Student: The target is the YlbF family regulator from Latilactobacillus fuchuensis: MTEEKMLALEPAIVAELDRLTTLIQANQTVQRFQAIEQTVKQHPEIAQLQTDIEAAQKEAVQAVHYNKPNAARVDNQVADQLNQQLADNPLVQEYRAALYEANATLEYMTTYLQSQIDGLDE

The starting minibinder is: MSKEEYKEILEDLIKLFKKAKDPKELKESIVILLELLSEFNFDSPEGEAIKAQNKALIAYLKYGPDSKEYKKAYKKYKEARIKFIKSLQ

This is the structural model for those sequences.
């Protein structure tokens, strides 16, 4: 959004856009997600699990490439086991819950605007 | 913050936009809202799907449903949504 385009809008509209921006920025779910995100991305145990998952997935892709379906199945089973360990981690669970809540808020607003767009064609 | 609070603000904004003299201004205002919401995209498959949805809606408003721009953006949205659904497994 360019500043010039916002300056062309009526003052009452600009004020409500500023109010919406402030409410989103002050949203405790968004703020909680932002705080947790850095901790999770730097956590050594979580980082190692993600590295091991990526390695297993790469091995599975390579096994498919070389037409080795049994090896690919085993590699995918290893990746699934490691993904379960990741999902069982309490910090990962908190991160995923916070992310879900933040995304649900944004999705609600997008869906509402989509319904207003549909109304324009009537 | 509850969905009702966001709904009330969005309703007030749409009401203000509808007071605009020109339906083109309403479409431009909704584009502004979608661009604003895209600034809060979270780095995740779900966030990318929401961002792609916003981009498709913007293309719809700017270029219309039969445009190459909308069809391309909608395809990208469908792809991002498939990735999101797969990430839930």
């Amino acid at each position: 959004m360019t500043e010039e385009k916002m300056l062309a809008l009526e003052p009452a509209i600009v004020a409500e856009l500023d109010r919406l921006t402030t409410l989103i920025q002050a949203n405790q779910t968004v703020q909680r997600f932002q705080a947790i995100e850095q901790t999770v991305k730097q956590h050594p145990e979580i980082a190692q699990l993600q590295t091991d998952i990526e390695a297993a997935q790469k091995e599975a892709v390579q096994a498919v490439h070389y037409n080795k379906p049994n090896a690919a199945r085993v590699d995918n089973q290893v990746a699934d086991q490691l993904n379960q360990q990741l999902a069982d981690n309490p910090l990962v669970q908190e991160y995923r819950a916070a992310l879900y809540e933040a995304n649900a808020t944004l999705e609600y607003m997008t869906t509402y605007l989509q319904s207003q767009i549909d109304g324009l064609d009537e | 913050m509850s969905k009702e609070e966001y709904k009330e603000i969005l309703e007030d904004l749409i009401k203000l936009f509808k007071k605009a003299k020109d339906p083109k201004e309403l479409k431009e205002s909704i584009v502004i809202l979608l661009e604003l919401l895209s600034e809060f995209n979270f780095d995740s498959p779900e966030g990318e799907a929401i961002k792609a949805q916003n981009k498709a809606l913007i293309a719809y408003l700017k270029y219309g449903p039969d445009s190459k721009e909308y069809k391309k953006a909608y395809k990208k949205y469908k792809e991002a949504r498939i990735k999101f659904i797969k990430s839930l497994q």

All structures and effects on binding here are computed estimates, untested by experiment.

Would ordering E11S/Q53L give me a better binder than the starting design?

Tutor: No, a worse one is predicted. Originally, binder Glu11 lies against target Tyr112, while binder Gln53 touches Thr110 and hydrogen-bonds to Gln114. Leucine cannot make that bond, but the mutant's placement is too uncertain to confirm a cause.

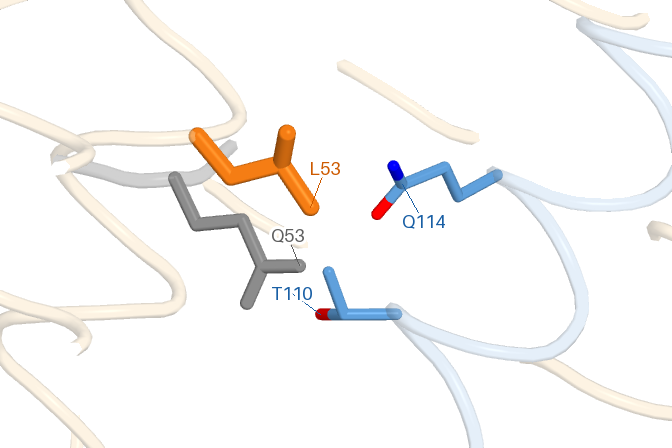
Q53L overlaid on the earlier pose near Thr110 and Gln114, with the old side chain gray, the new one orange and target residues blue. Each close-up shows one of several predicted models, with close polar atoms joined by dashes; the text counts only contacts that most of the models share.

Student: Can L13F/L36I out-bind the starting design?

Tutor: Yes, in the model it can, and it becomes the current lead. In the binder's first helix, Leu13 touched target Glu16 and Leu17; Phe13 instead meets Leu20, Met109 and Tyr112, a hydrophobic patch suited to a ring. In the second helix, Ile36 settles against target Thr21, which Leu36 only grazed. Either could contribute.

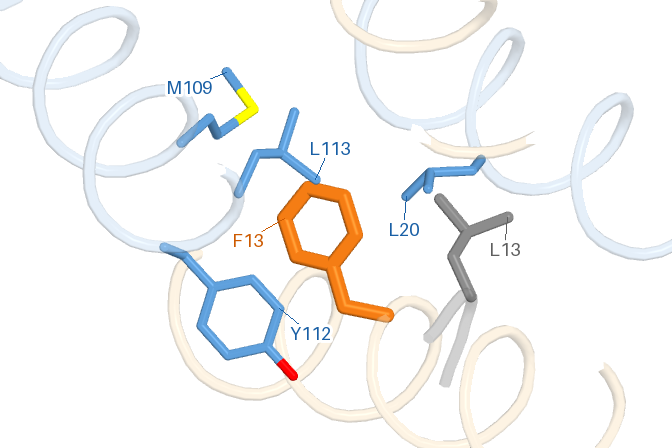
L13F near target Leu20, Met109, Tyr112 and Leu113, with the old binder overlaid on the new pose.

Student: Would L26K/G47S make the binder better?

Tutor: Probably not; the prediction looks far worse. Binder Lys26 touches target Leu120 as leucine did, and Ser47, like glycine, hardly reaches the target. These contacts don't explain the drop.

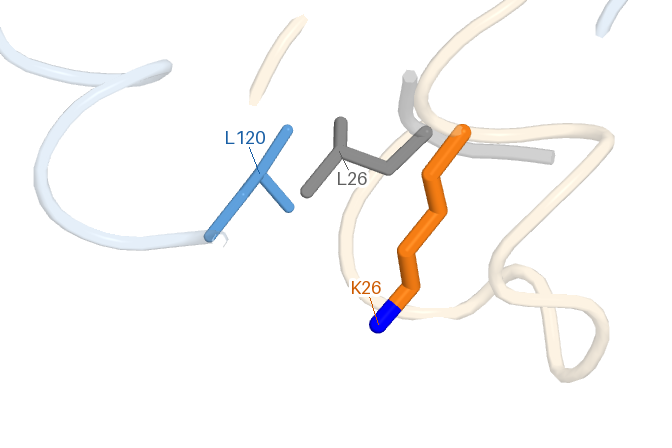
L26K beside target Leu120.

Student: If F40P/I50Q were made, would you call the result stronger or weaker?

Tutor: Much weaker, by prediction, with no reliable pose. The binder's loop residue Phe40 covers target Ile24, Val30 and Leu106, and Ile50 in its third helix lies along Asn103, Leu106 and Glu107. Both mutations plausibly remove hydrophobic cover from Leu106.

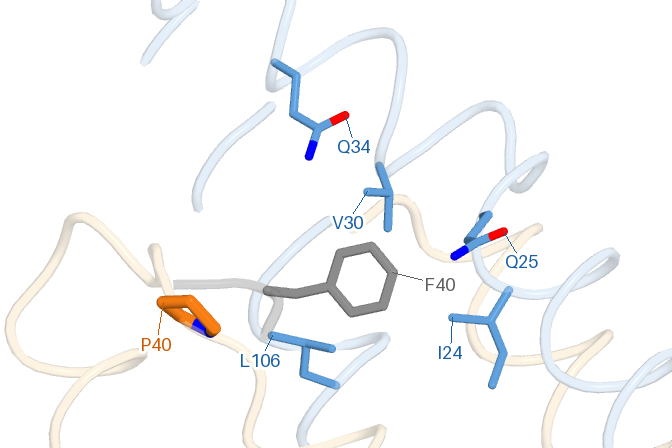
F40P overlaid on the earlier pose near target Ile24, Gln25, Val30, Gln34 and Leu106.

Student: Could I14E/A20I give a tighter hold on the target?

Tutor: Yes, a tighter hold is predicted, making this the current lead. Binder position 14 only brushes target Tyr112 with either side chain. Binder Ile20, in a loop, rests against target Ile13, which alanine scarcely reached. That added hydrophobic contact may help, though the mutations aren't separated.

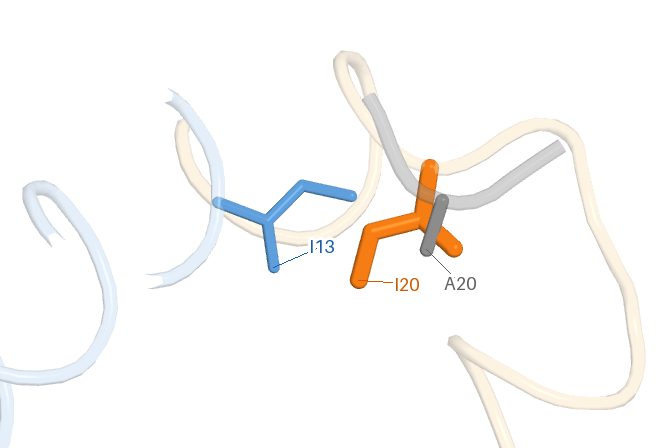
A20I beside target Ile13.

Student: Does the binder bind better with E14V/I36A?

Tutor: No, far worse in the prediction, which finds no dependable arrangement. Binder Glu14 had little contact to lose, whereas Ile36 leaned on target Thr21. Alanine may leave a gap there, and valine is also less favorable in a helix than glutamate.

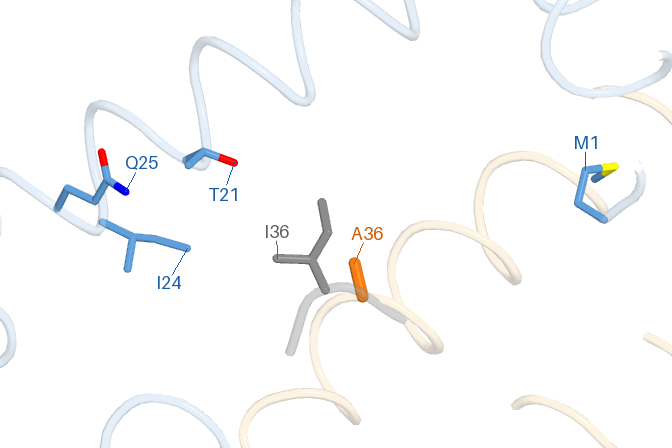
I36A near target Met1, Thr21, Ile24 and Gln25.

Student: Would ordering L26V/S44I give me a better binder than I have now?

Tutor: No, a worse one is expected. Binder Val26 still touches target Leu120. In the binder's loop, Ile44 keeps serine's contact with target Leu99 but loses its hydrogen bond to Asn103, a possible cause.

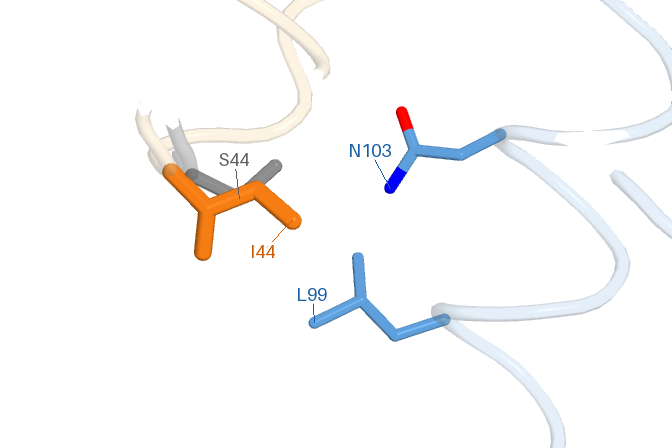
S44I near target Leu99 and Asn103.

Student: Can L10F/L37D out-bind the current lead?

Tutor: No, it is predicted to fall far short, without a convincing pose. Binder Leu10 sits against target Tyr112, and Leu37 against Met109. Aspartate would put a charge on that hydrophobic surface, which is usually costly, though Phe10 may share the blame.

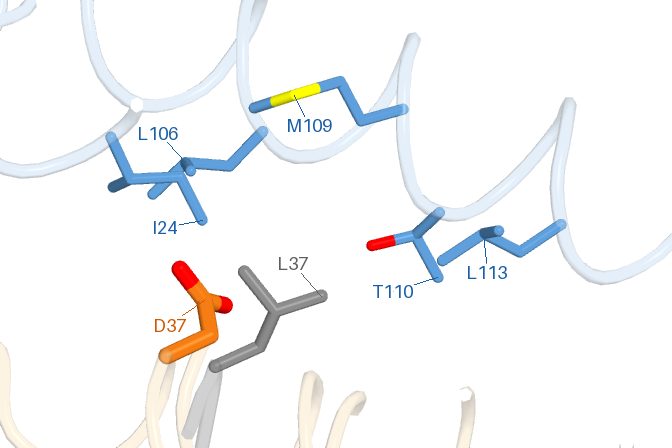
L37D near target Ile24, Leu106, Met109, Thr110 and Leu113.

Student: Would S29Y/L37F make the binder better?

Tutor: Probably not; it looks far worse, and the model cannot place it with confidence. Binder Ser29 skims target Leu9, Ile13 and Leu17, while Leu37 meets Met109. Phenylalanine preserves the hydrophobic character, so I suspect crowding by one or both new rings.

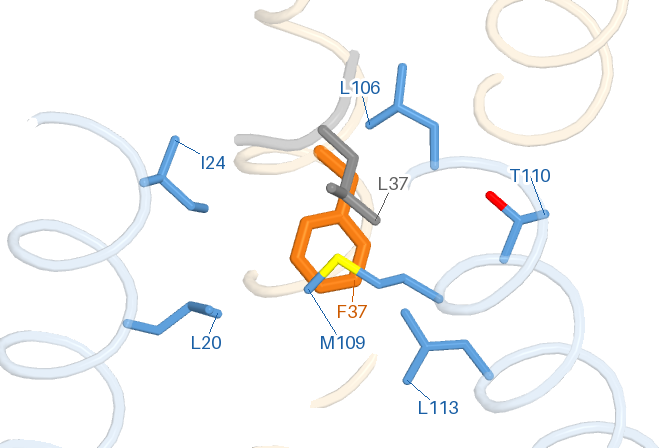
L37F near target Leu20, Ile24, Leu106, Met109, Thr110 and Leu113.

Student: Would you call L10M/K27I stronger or weaker?

Tutor: Neither; predicted binding is comparable, so the current lead stays. Binder Met10 keeps target Tyr112 and adds Tyr108, while Ile27 touches Leu120 as lysine did. An extra contact need not bring a net gain.

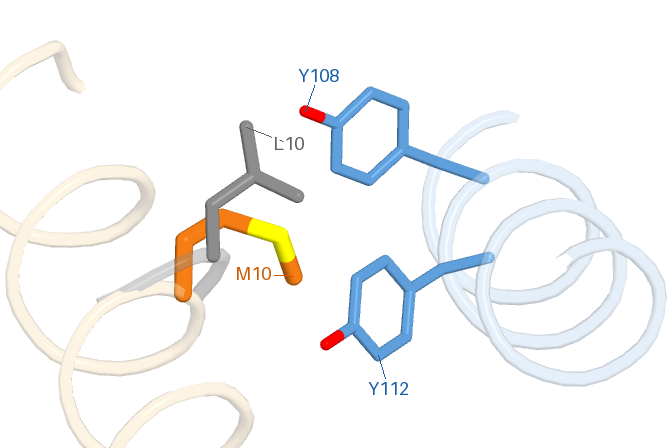
L10M beside target Tyr108 and Tyr112.

Student: Could F17S/E28N give a tighter hold?

Tutor: No, the modelled hold is much looser. Binder Phe17 lay against target Tyr112, Leu113 and Gln116, where serine makes no lasting contact. Binder position 28 trades target Leu9 for Met6. Losing the ring seems the likelier cause.

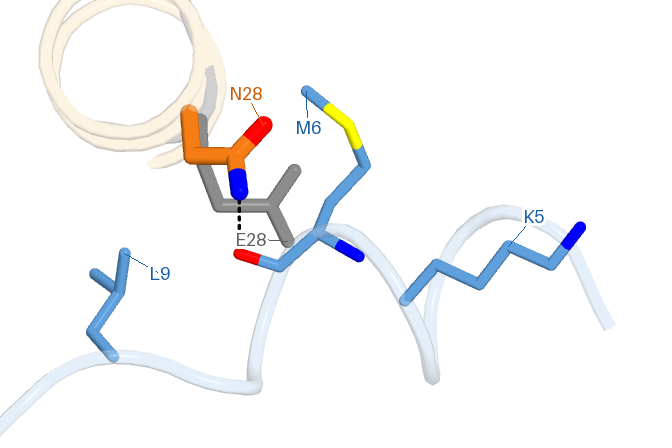
E28N near target Lys5, Met6 and Leu9.

Student: Does the binder bind better with K15E/S44L?

Tutor: No, worse by prediction. Binder Lys15 formed a salt bridge with target Glu16; glutamate loses it and only just reaches Arg19. Binder Leu44 keeps target Leu99 but, like Ile44, gives up the hydrogen bond to Asn103. Either loss could matter.

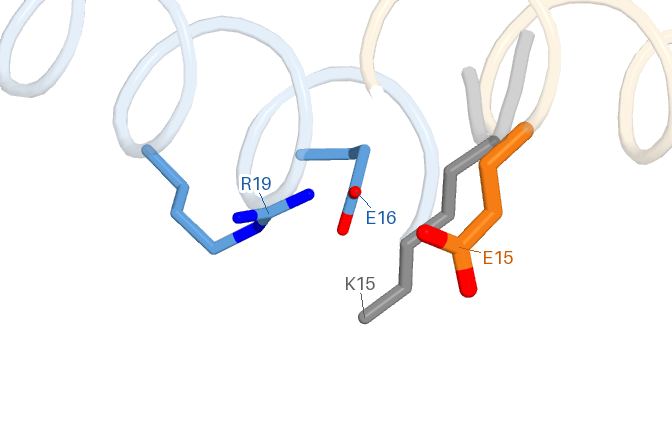
K15E near target Glu16 and Arg19.

Student: Would ordering F13W/F42L give me a better binder?

Tutor: No, it is computed to be worse. Binder Trp13 touches the same target residues that Phe13 now does: Leu20, Ile24, Met109, Tyr112 and Leu113. In the binder's loop, Leu42 retains target Phe33, Ala102 and Leu106 and adds Asn103, but loses Val30 and Leu99. Leucine may be too small to span that patch.

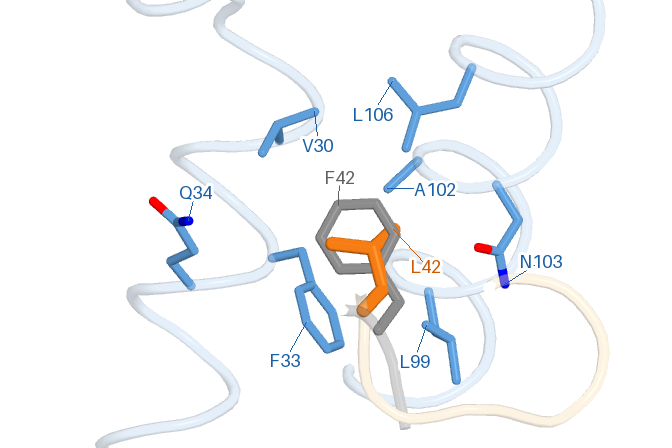
F42L near target Val30, Phe33, Gln34, Leu99, Ala102, Asn103 and Leu106.

Student: Can I50S/L57A out-bind the current lead?

Tutor: No, the prediction puts it far behind. Binder Ser50 lacks isoleucine's steady contacts with target Asn103, Leu106 and Glu107, and Ala57 keeps Gln114 but loses Ile117. Shortening both probably strips too much hydrophobic surface from the binder's third helix.

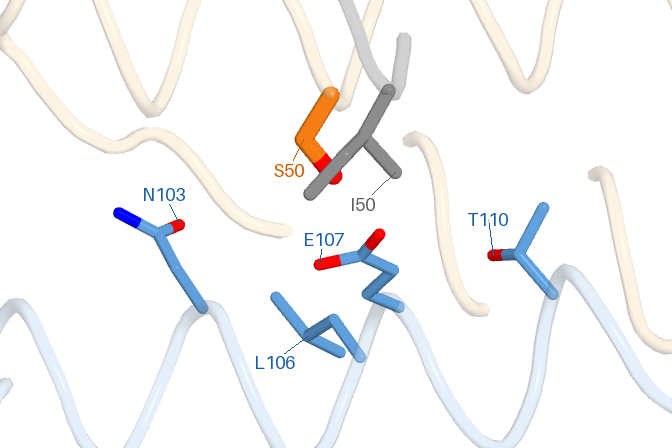
I50S near target Asn103, Leu106, Glu107 and Thr110.

Student: Would F13Y/L34H make the binder better?

Tutor: Probably not; the model rates it far worse. Binder Tyr13 keeps most of phenylalanine's neighbors but loses target Ile24, and binder His34 touches Leu113 as leucine did. Both bring polar groups to a hydrophobic surface, which may be the cost.

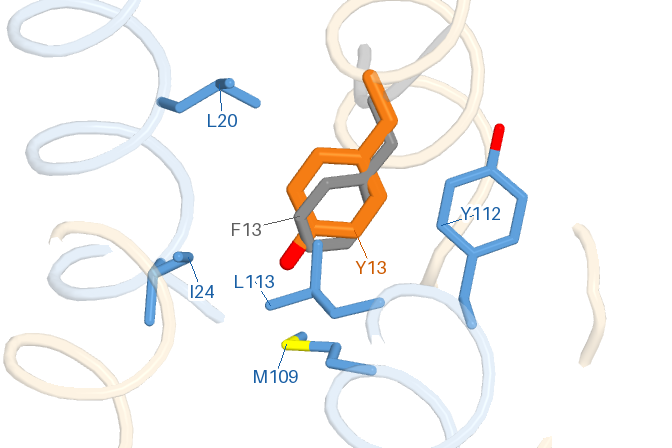
F13Y near target Leu20, Ile24, Met109, Tyr112 and Leu113.

Student: Would you call F17Y/L61K stronger or weaker?

Tutor: Much weaker, as predicted, with no trustworthy pose. Binder Phe17 meets target Tyr112, Leu113 and Gln116, and Leu61 meets Ile117. Adding a hydroxyl at one site and a charge at the other could disturb these largely nonpolar contacts.

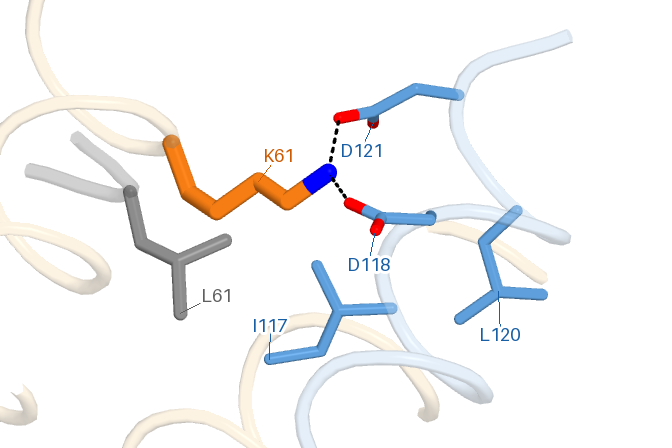
L61K near target Ile117, Asp118, Leu120 and Asp121.

Student: Could E14I/L33F give a tighter hold?

Tutor: No, a far looser hold is expected, and the binder's position becomes uncertain. Binder Glu14 only grazes target Tyr112, and isoleucine there restores the starting residue. Binder Leu33 nestles among target Leu17, Leu20 and Leu113, where a ring may not fit.

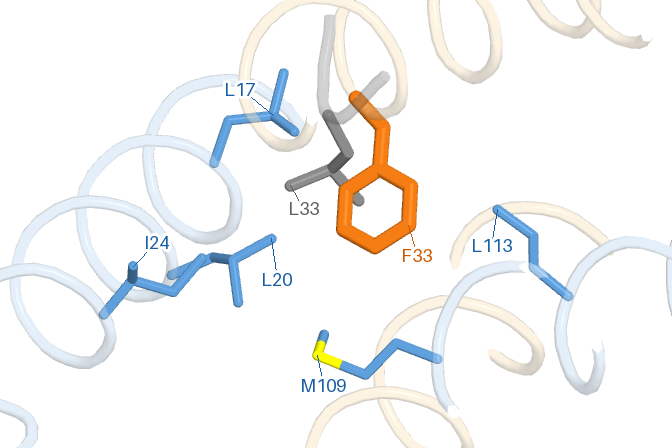
L33F near target Leu17, Leu20, Ile24, Met109 and Leu113.

Student: Does the binder bind better with L26K/G47S, this time on the current lead?

Tutor: Yes, better in the prediction, and it takes over as the current lead. Binder Lys26 keeps target Leu120 and now also touches and hydrogen-bonds to Gln116, while Ser47 remains marginal beside Asn103. This pair fared far worse before I14E/A20I was present, and that bond was absent. Its effect apparently depends on the surrounding sequence.

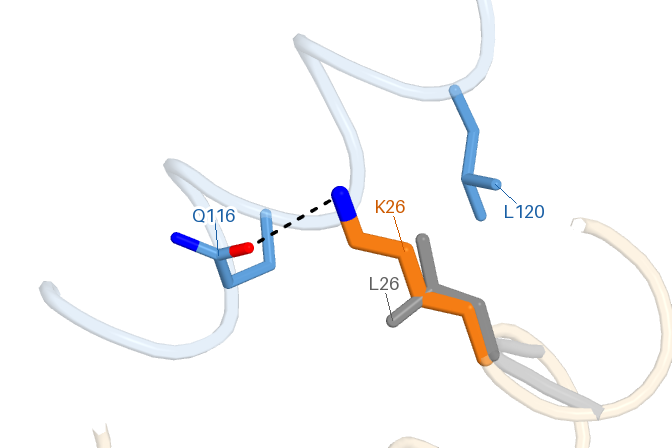
L26K beside target Gln116 and Leu120.

Student: Would ordering K26R/F40D give me a better binder?

Tutor: No, a far worse one is predicted. Binder Arg26 preserves the hydrogen bond to target Gln116 and the contact with Leu120, though it lies less closely against Gln116. Binder Asp40 loses target Ile24 and scarcely reaches Val30 and Leu106. As with F40P, removing the ring is the likelier problem.

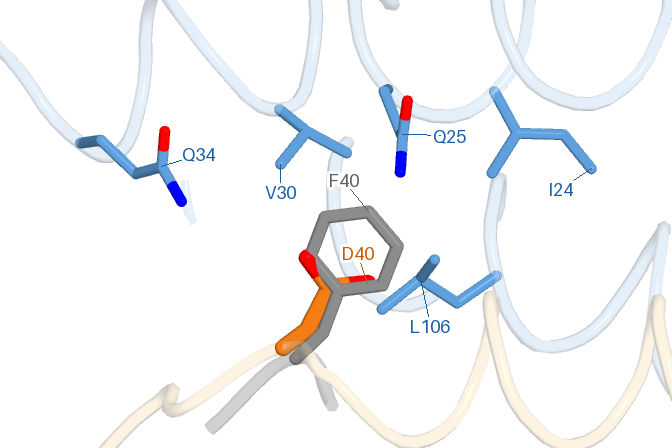
F40D near target Ile24, Gln25, Val30, Gln34 and Leu106.

Student: Which design is best overall?

Tutor: The one carrying L13F/I14E/A20I/L26K/L36I/G47S, which has a confidently modelled interface and is predicted to bind far better than the start: MSKEEYKEILEDFEKLFKKIKDPKEKKESIVILLEILSEFNFDSPESEAIKAQNKALIAYLKYGPDSKEYKKAYKKYKEARIKFIKSLQ

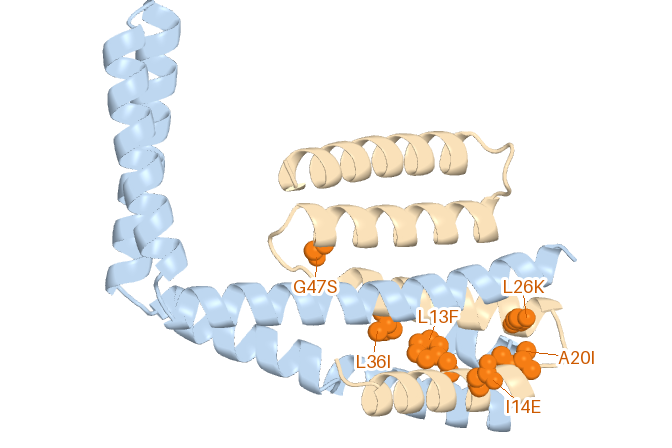
The final complex, with the target pale blue, the binder pale orange and side chains that differ from the start as orange spheres.

Student: So what does this target want from a binder?

Tutor: The predictions favor closely fitted hydrophobic side chains along its helices, though paired mutations leave individual credit uncertain. Binder Phe13 and Phe17, with Leu33, Leu34 and Leu37, cover the surface around target Leu20, Met109, Tyr112 and Leu113. Binder Phe40, Phe42 and Ile50 surround target Leu106, and Leu57 and Leu61 cover Ile117. At the edges, binder Ile20 meets target Ile13, and Ile36 meets Thr21.

They also favor polar partners around that core: binder Ser44 for target Asn103, Gln53 for Gln114, Lys15 near Glu16 and, in the final sequence, Lys26 for Gln116 and Glu14 for Tyr112.

The models argue against shrinking the hydrophobic anchors, adding charges or hydroxyls among them, forcing rings into binder positions 33 or 37, and trading the Ser44 hydrogen bond for a nonpolar side chain.